# Editing a minibinder against an Amycolatopsis STAS domain protein

The starting design is a helical minibinder of 88 residues: MKTAKEKISEVLLKLHKITDYIEDNIDEVSVSEFKEAFSLLEELKKLLEENKDIDKETRYYAERLHDQALEDVKKLYKEYKKRKKERQ

Its target is a STAS domain-containing protein from Amycolatopsis, possibly just one domain of it: MASGPESVSGFEIEALRRAGAVVVRVAGEVDLAAVPWLRRFLARALADRPALLVVDLSGVEFLGIRAVSELVRARRAAGEATQVRVVAPGGASLRPLTLAGVTREVSVTATLAQALADR

In silico complex, binder last:
Amino acid sequence: MASGPESVSGFEIEALRRAGAVVVRVAGEVDLAAVPWLRRFLARALADRPALLVVDLSGVEFLGIRAVSELVRARRAAGEATQVRVVAPGGASLRPLTLAGVTREVSVTATLAQALADR
Amino acid sequence: MKTAKEKISEVLLKLHKITDYIEDNIDEVSVSEFKEAFSLLEELKKLLEENKDIDKETRYYAERLHDQALEDVKKLYKEYKKRKKERQ
Repeated sequence: MASGPESVSGFEIEALRRAGAVVVRVAGEVDLAAVPWLRRFLARALADRPALLVVDLSGVEFLGIRAVSELVRARRAAGEATQVRVVAPGGASLRPLTLAGVTREVSVTATLAQALADR
Repeated sequence: MKTAKEKISEVLLKLHKITDYIEDNIDEVSVSEFKEAFSLLEELKKLLEENKDIDKETRYYAERLHDQALEDVKKLYKEYKKRKKERQ
């Protein structure tokens, strides 16, 4: 369940595993209804204690303030044990992060390849 | 000197922090935390109304973020009142 895709009206989330990294891919409208799903997937990813957690927002059409909060919460929960990187190519995925000032708290890259490269 | 965009970003950061704090401490907070959250929402609304020269993309995202944060704070307040009633 945690690794398979989940889909709710305009929102999709899935987890993929890669040699010591977990990639949580998120797409669509990440509003209040999506927050419990995002929280659950991030918590499960961190429970595996990976060296790297990547949250891939490249498919996001809107990222709400509570979703932004979940990324910060995940970064804090990861501590020094897990690196957290966020993929936000621009527009709808990056602008809310920048406006809320959270890019100072989480590492952001433009592509998944970039997020996975520096290991 | 802070730009309108920088002021908006500061308010959004404070909103994110206070709503996280309320959610994490829902049984311990008081009305004063909610008053702070609603005050930040009003400040954000005022910044958007008073700064007509903000680029369209920034305005669009900030307005959407305001609307979702307002709904989130209202939902948290409803939960807060429900929990207070159940403790009596």

Nothing here is measured; all structures and outcomes are computed.

The binder lays its first and third helices across the target. On helix 1, Leu12 and Leu13 cover target Leu99 and Ala100, His16 meets target Ile65, Ser69 and Val72, and acidic side chains pair with target Arg39, Arg66 and Arg73. Helix 3 runs from target Arg95, past Pro96 and Phe62, to Leu32. Each round edits the reference, meaning the best design so far.

## Arg64 to Asp

Does predicted binding go down after changing Arg64 to Asp? Yes, it goes down. On helix 3, the arginine forms a salt bridge with target Glu29 and rests against target Phe62. The variant cannot be placed reliably, so its contacts are unknown, but a short acid would plausibly repel the glutamate and cover less of the ring.

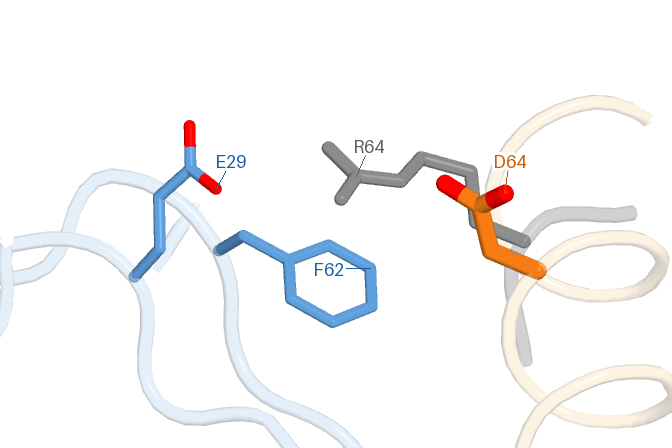
Arg64 to Asp, with the old side chain gray, the new one orange, and target Glu29 and Phe62 blue. Each close-up shows one of several predicted models, with close polar atoms joined by dashes; some don't hold up in repeat predictions, and the text doesn't count them.

## Gln68 to Asp

Does the Gln68 to Asp variant still hold onto the target as well as before? Yes, and it is predicted to hold far better, becoming the reference. The glutamine on helix 3 lies against target Asp31 and Phe62. Aspartate meets target Phe62 and Gly64 and hydrogen bonds to the backbone of target Ile65. A carboxylate suits an exposed backbone NH near the start of a helix, which may outweigh binder Tyr61 losing touch with target Phe62.

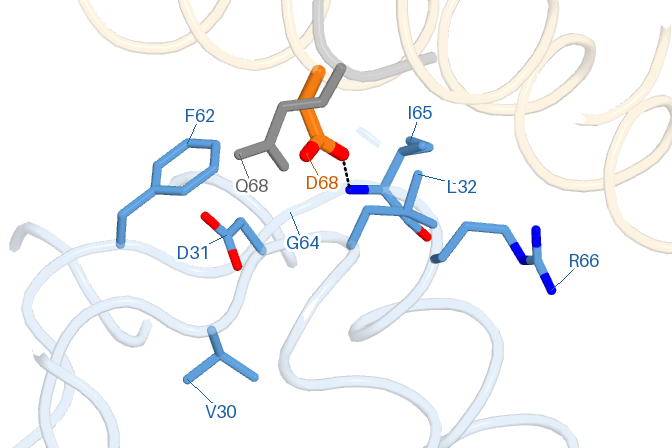
Gln68 to Asp beside target Asp31, Phe62, Gly64 and Ile65.

## Asp72 to Asn

Is Asp72 to Asn a help, a hindrance, or neither for binding? A hindrance, by prediction. This helix 3 position still touches target Leu32 and Arg66, but the neutral amide gives up the salt bridge to the arginine. It may be that asparagine loses that attraction and offers nothing in return.

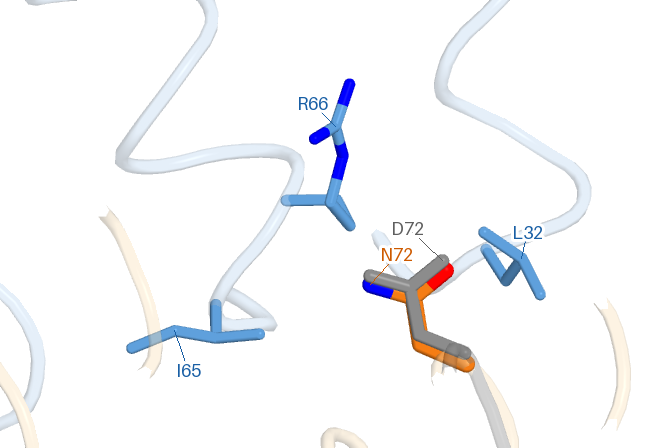
Asp72 to Asn beside target Leu32, Ile65 and Arg66.

## Asp68 to Glu

After Asp68 to Glu, does computed binding fall? No, it stays level. The longer acid keeps the hydrogen bond to the backbone of target Ile65 and adds one to that of target Leu32, but leaves target Phe62. Either acid seems able to serve the backbone here, and aspartate stays.

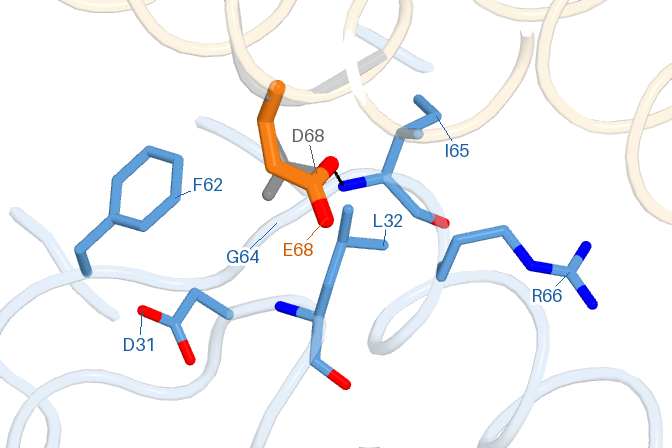
Asp68 to Glu among target Leu32, Phe62, Gly64 and Ile65.

## Glu71 to Asp

With Glu71 to Asp, does the binder hold on as well as before? Yes, just as well in the prediction. Both acids only graze target Leu32 from helix 3, so shortening the side chain probably disturbs little. The reference is unchanged.

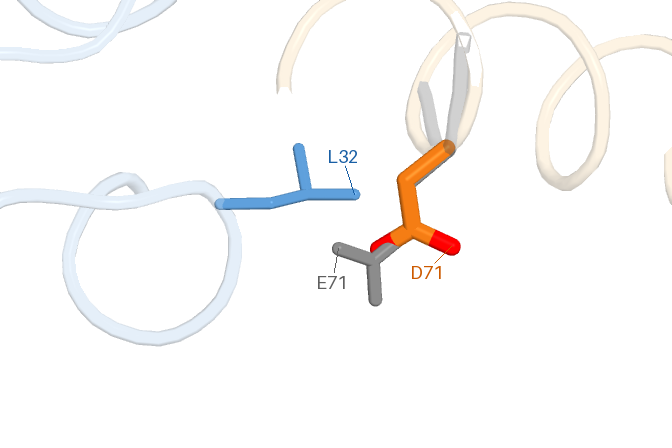
Glu71 to Asp near target Leu32.

## Asp72 to Thr

What is the verdict on Asp72 to Thr: help, hindrance, or neither? A help to predicted binding, and it is carried forward. Threonine rests on target Arg66 without the salt bridge or the contact with target Leu32, and binder Leu65 parts from target Ile65. Since asparagine also loses the bridge and fares worse, charge alone cannot account for this position. The branched shape may fit better, but the contacts do not explain the gain.

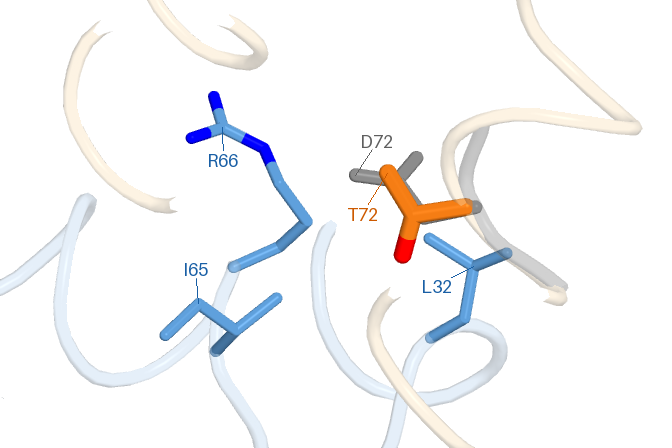
Asp72 to Thr beside target Leu32, Ile65 and Arg66.

## Ala62 to Phe

Does modelled binding drop after Ala62 to Phe? Yes, it drops. Like alanine, the ring on helix 3 hardly reaches target Leu99. Meanwhile binder Ser9 and Leu12 lose their contacts with that leucine, and binder Tyr61 gains one. The added bulk seems to shift how helix 1 sits.

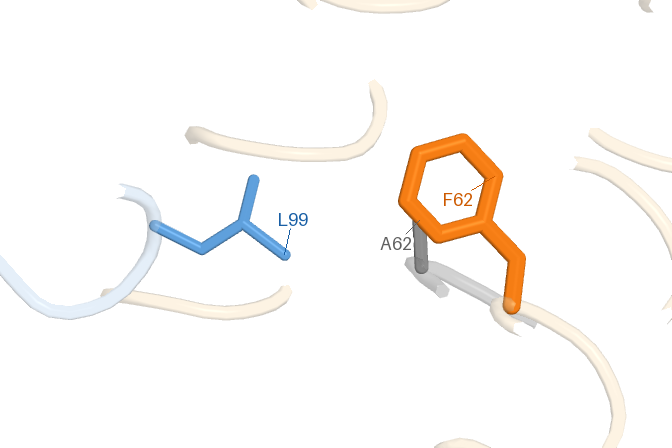
Ala62 to Phe near target Leu99.

## Glu23 to Ala, Leu65 to Gln and Ala69 to Val

Does a variant with Glu23 to Ala, Leu65 to Gln and Ala69 to Val hold on as well as the reference? No, it is predicted to hold far less well. On helix 1, Ala23 gives up salt bridges to target Arg39 and Arg66. On helix 3, Gln65 trades packing against target Gly64, Pro96 and Leu99 for backbone hydrogen bonds to target Leu63 and Ile65, while Val69 touches target Ile65 as alanine does. A polar group on this greasy patch is a plausible cost, but no edit is isolated.

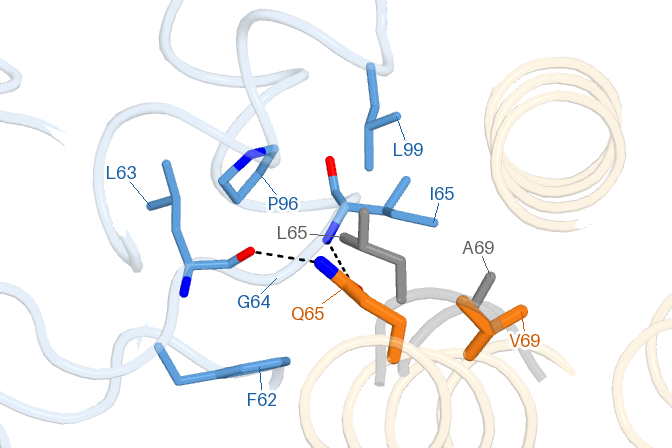
Leu65 to Gln and Ala69 to Val facing target Phe62, Leu63, Ile65, Pro96 and Leu99.

## Glu23 to Gln, Glu57 to Leu and Tyr61 to His

Are Glu23 to Gln, Glu57 to Leu and Tyr61 to His together a help, a hindrance, or neither? A large hindrance to predicted binding. Gln23 has a hydrogen bond to target Arg66 in place of its salt bridges. Early in helix 3, Leu57 loses the bridge to target Arg95, and the smaller His61 loses target Gly91, Pro96 and the backbone hydrogen bond to target Ala92. Poorer charge pairing and thinner packing may both contribute.

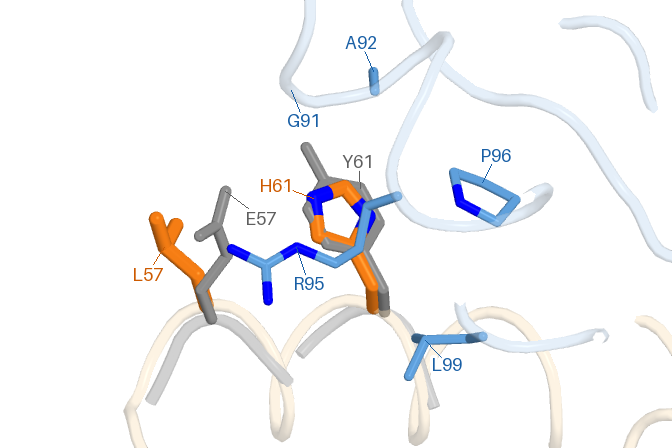
Tyr61 to His and Glu57 to Leu beside target Gly91, Ala92, Arg95 and Pro96.

## Leu13 to Tyr

After Leu13 to Tyr, is binding expected to go down? No, it is expected to go up instead, and this becomes the reference. By now the leucine on helix 1 only skims target Ala100, Gly101 and Val102. Tyrosine lies against target Ala100 and Val102 and hydrogen bonds to target Glu105. Its longer reach and polar tip appear to suit a nonpolar patch with an acid at the edge.

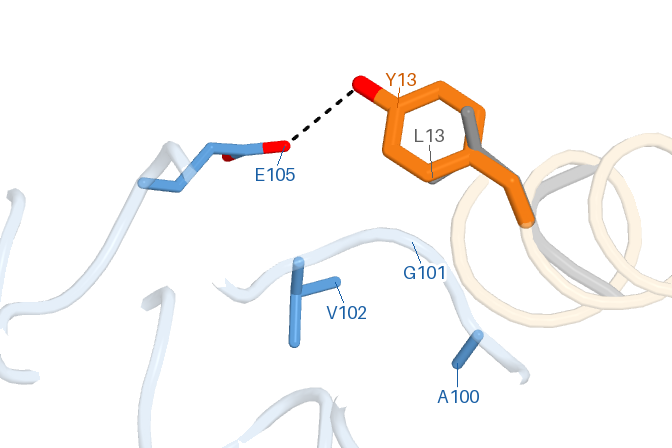
Leu13 to Tyr beside target Ala100, Gly101, Val102 and Glu105.

## Ser9 to Ile, Glu23 to Ser and Thr58 to Asp

Does the binder keep its hold with Ser9 to Ile, Glu23 to Ser and Thr58 to Asp? Yes, and the predicted hold is even better, so all three are kept. On helix 1, Ile9 swaps a backbone hydrogen bond with target Leu99 for nonpolar contact. Ser23 hydrogen bonds to target Arg66, giving up bridges to target Arg39, Arg66 and Arg73 but escaping the like charge of target Glu70. On helix 3, Asp58 turns a hydrogen bond with target Arg95 into a salt bridge and touches target Leu99. The credit cannot be divided among them.

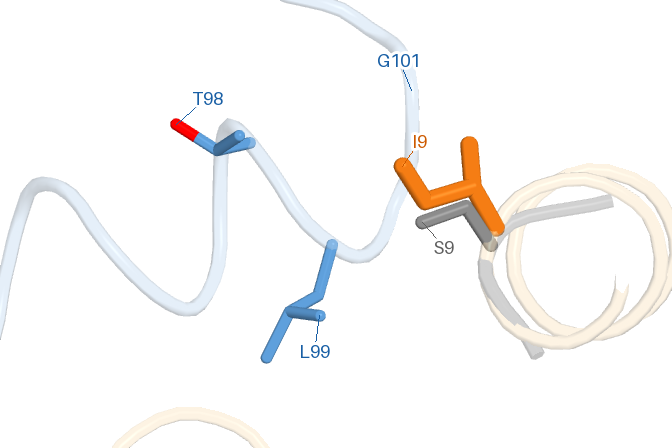
Ser9 to Ile beside target Thr98, Leu99 and Gly101.

## Ser23 to Thr

Does Ser23 to Thr help or hinder predicted binding, or neither? Neither, really. Threonine keeps the hydrogen bond to target Arg66 and adds some packing there. The extra methyl apparently matters little, and serine stays.

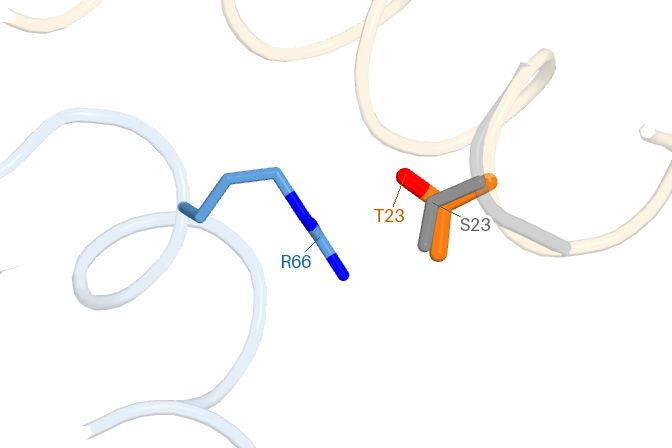
Ser23 to Thr beside target Arg66.

## His16 to Leu, Thr19 to Val and Asp58 to Phe

Does computed binding weaken after His16 to Leu, Thr19 to Val and Asp58 to Phe? Yes, it weakens. Leu16 still touches target Ile65 and Ser69 but loses the hydrogen bonding to that serine. Nearby on helix 1, Val19 settles against target Arg66, while Phe58 keeps target Leu99 and forfeits the bridge to target Arg95. Taken together, the nonpolar replacements seem not to repay the lost polar bonds.

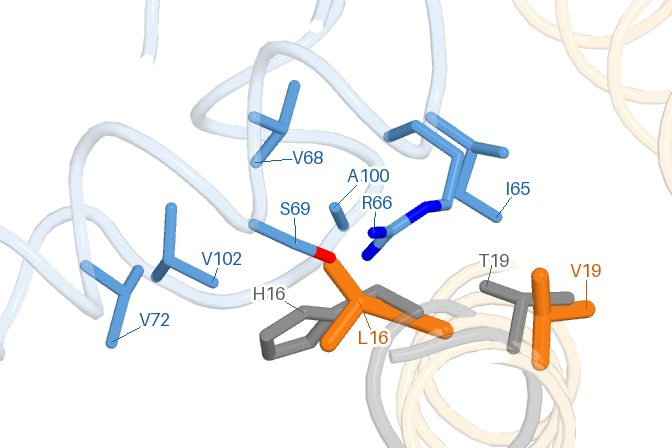
His16 to Leu and Thr19 to Val facing target Ile65, Arg66, Val68, Ser69 and Val72.

## Leu12 to Met

Does the Leu12 to Met variant hold on as well as before? Yes, about as well in the model. Leucine touches target Leu99, and methionine reaches target Ile65 and Ala100 too. Binder Leu65, however, loses target Ile65, so the packing may simply be redistributed. Leucine is retained.

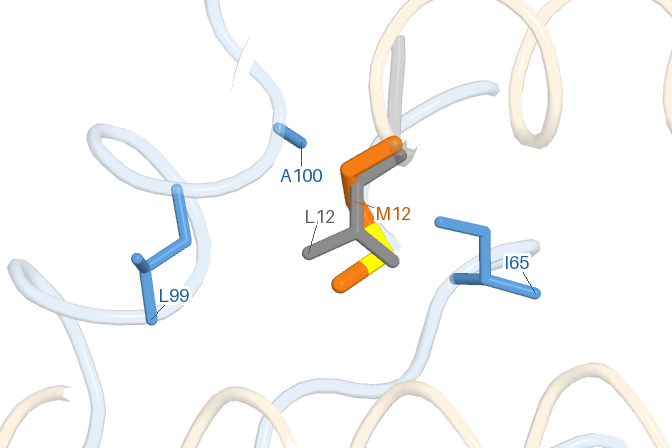
Leu12 to Met among target Ile65, Leu99 and Ala100.

## Ala62 to Tyr

Is Ala62 to Tyr a help, a hindrance, or neither? A large hindrance to modelled binding. Where alanine only brushes target Leu99, tyrosine hydrogen bonds to target Arg95. But binder Ile9 comes off target Leu99, and binder Tyr13 off target Gly101 and Val102. As with phenylalanine, a big ring here appears to unseat helix 1.

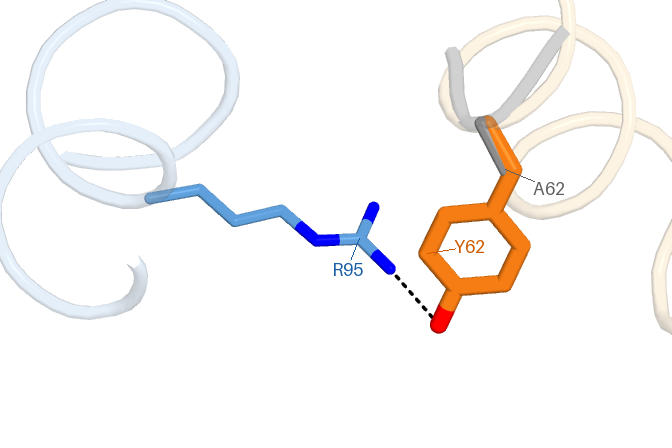
Ala62 to Tyr near target Arg95, with the old binder laid onto the new pose.

## Tyr61 to Phe

After Tyr61 to Phe, does predicted binding decline? No, it stays level. The ring still covers target Gly91, Ala92, Arg95 and Pro96, and gains target Phe62 while losing the hydrogen bond to the backbone of target Ala92. This suggests that the ring matters more than its hydroxyl. Tyrosine stays.

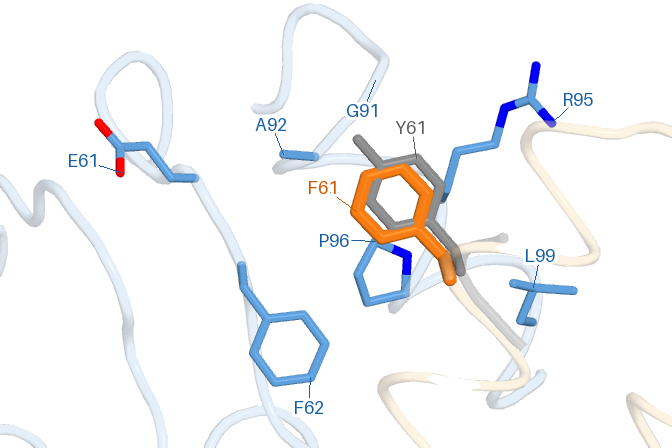
Tyr61 to Phe among target Phe62, Gly91, Ala92, Arg95 and Pro96.

## Leu12 to Lys, His16 to Gln and Arg64 to Asp

With Leu12 to Lys, His16 to Gln and Arg64 to Asp, does the binder hold on as well? No, its predicted hold is far weaker. No dependable placement emerges, so only the old contacts are known: Leu12 on target Leu99, His16 around target Ser69, and Arg64 paired with target Glu29. Arg64 to Asp is already unfavorable alone in the starting design, and a lysine charge on a nonpolar patch may add to the harm.

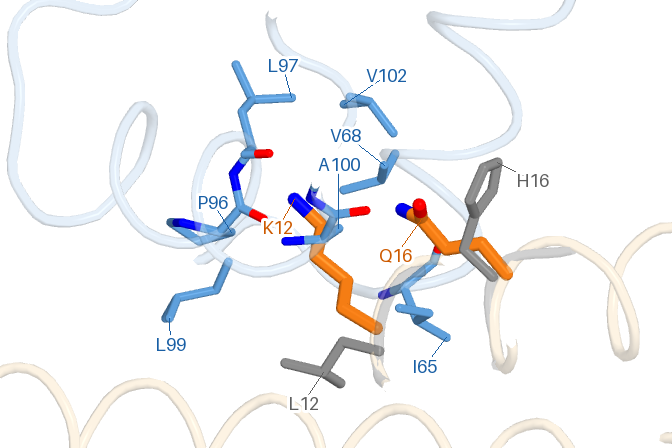
His16 to Gln and Leu12 to Lys near target Ile65, Leu99 and Ala100, with the variant laid onto the earlier design's pose.

## Leu65 to Met

What is the verdict on Leu65 to Met: help, hindrance, or neither? Neither, as far as computed binding goes. Methionine loses target Gly64 but still covers target Phe62, Ile65, Pro96 and Leu99. Either nonpolar side chain seems to fill this space, and the reference keeps leucine.

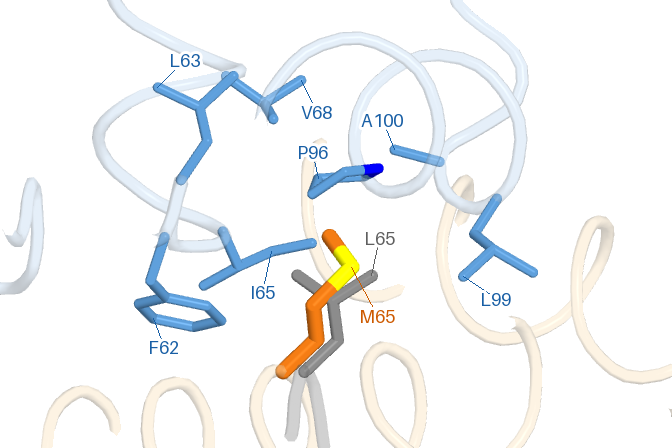
Leu65 to Met among target Phe62, Ile65, Pro96 and Leu99.

## The best design and what the target wants

The best design carries Ser9 to Ile, Leu13 to Tyr, Glu23 to Ser, Thr58 to Asp, Gln68 to Asp and Asp72 to Thr. It is predicted to bind far better than the start, with a confidently modelled interface.

Its sequence is: MKTAKEKIIEVLYKLHKITDYISDNIDEVSVSEFKEAFSLLEELKKLLEENKDIDKEDRYYAERLHDDALETVKKLYKEYKKRKKERQ

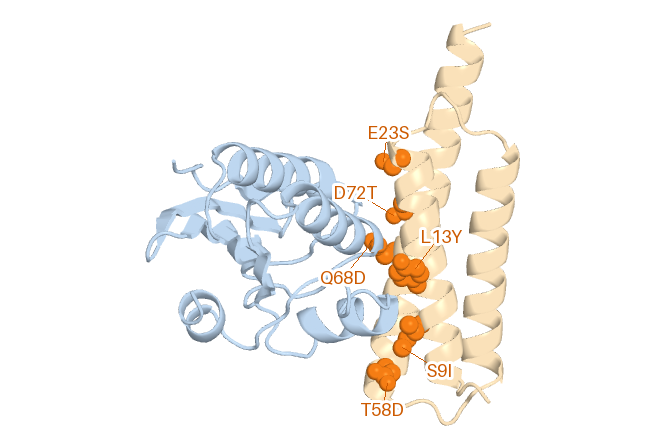
The whole final complex, with the target pale blue, the binder pale orange and the side chains that differ from the start as orange spheres.

On binder helix 3, the predictions favor Asp or Glu at 68 to meet the backbone of target Ile65, Leu or Met at 65 on the central nonpolar patch, and Tyr or Phe at 61 against target Arg95 and Pro96. They also favor Arg at 64 opposite target Glu29, and Thr over Asp or Asn at 72.

On helix 1, they favor Tyr at 13, reaching target Glu105, and Leu or Met at 12 on target Leu99. Support for Ile9, His16 and a small hydroxyl side chain at 23 comes from combined edits and is less certain, as is that for acids at binder positions 57 and 58 around target Arg95.

The predictions argue against aromatic rings at binder position 62 and aspartate at 64 and, more tentatively, against polar or charged side chains at 12 and 65. A new hydrogen bond appears to be a poor trade when it displaces the packing around target Leu99.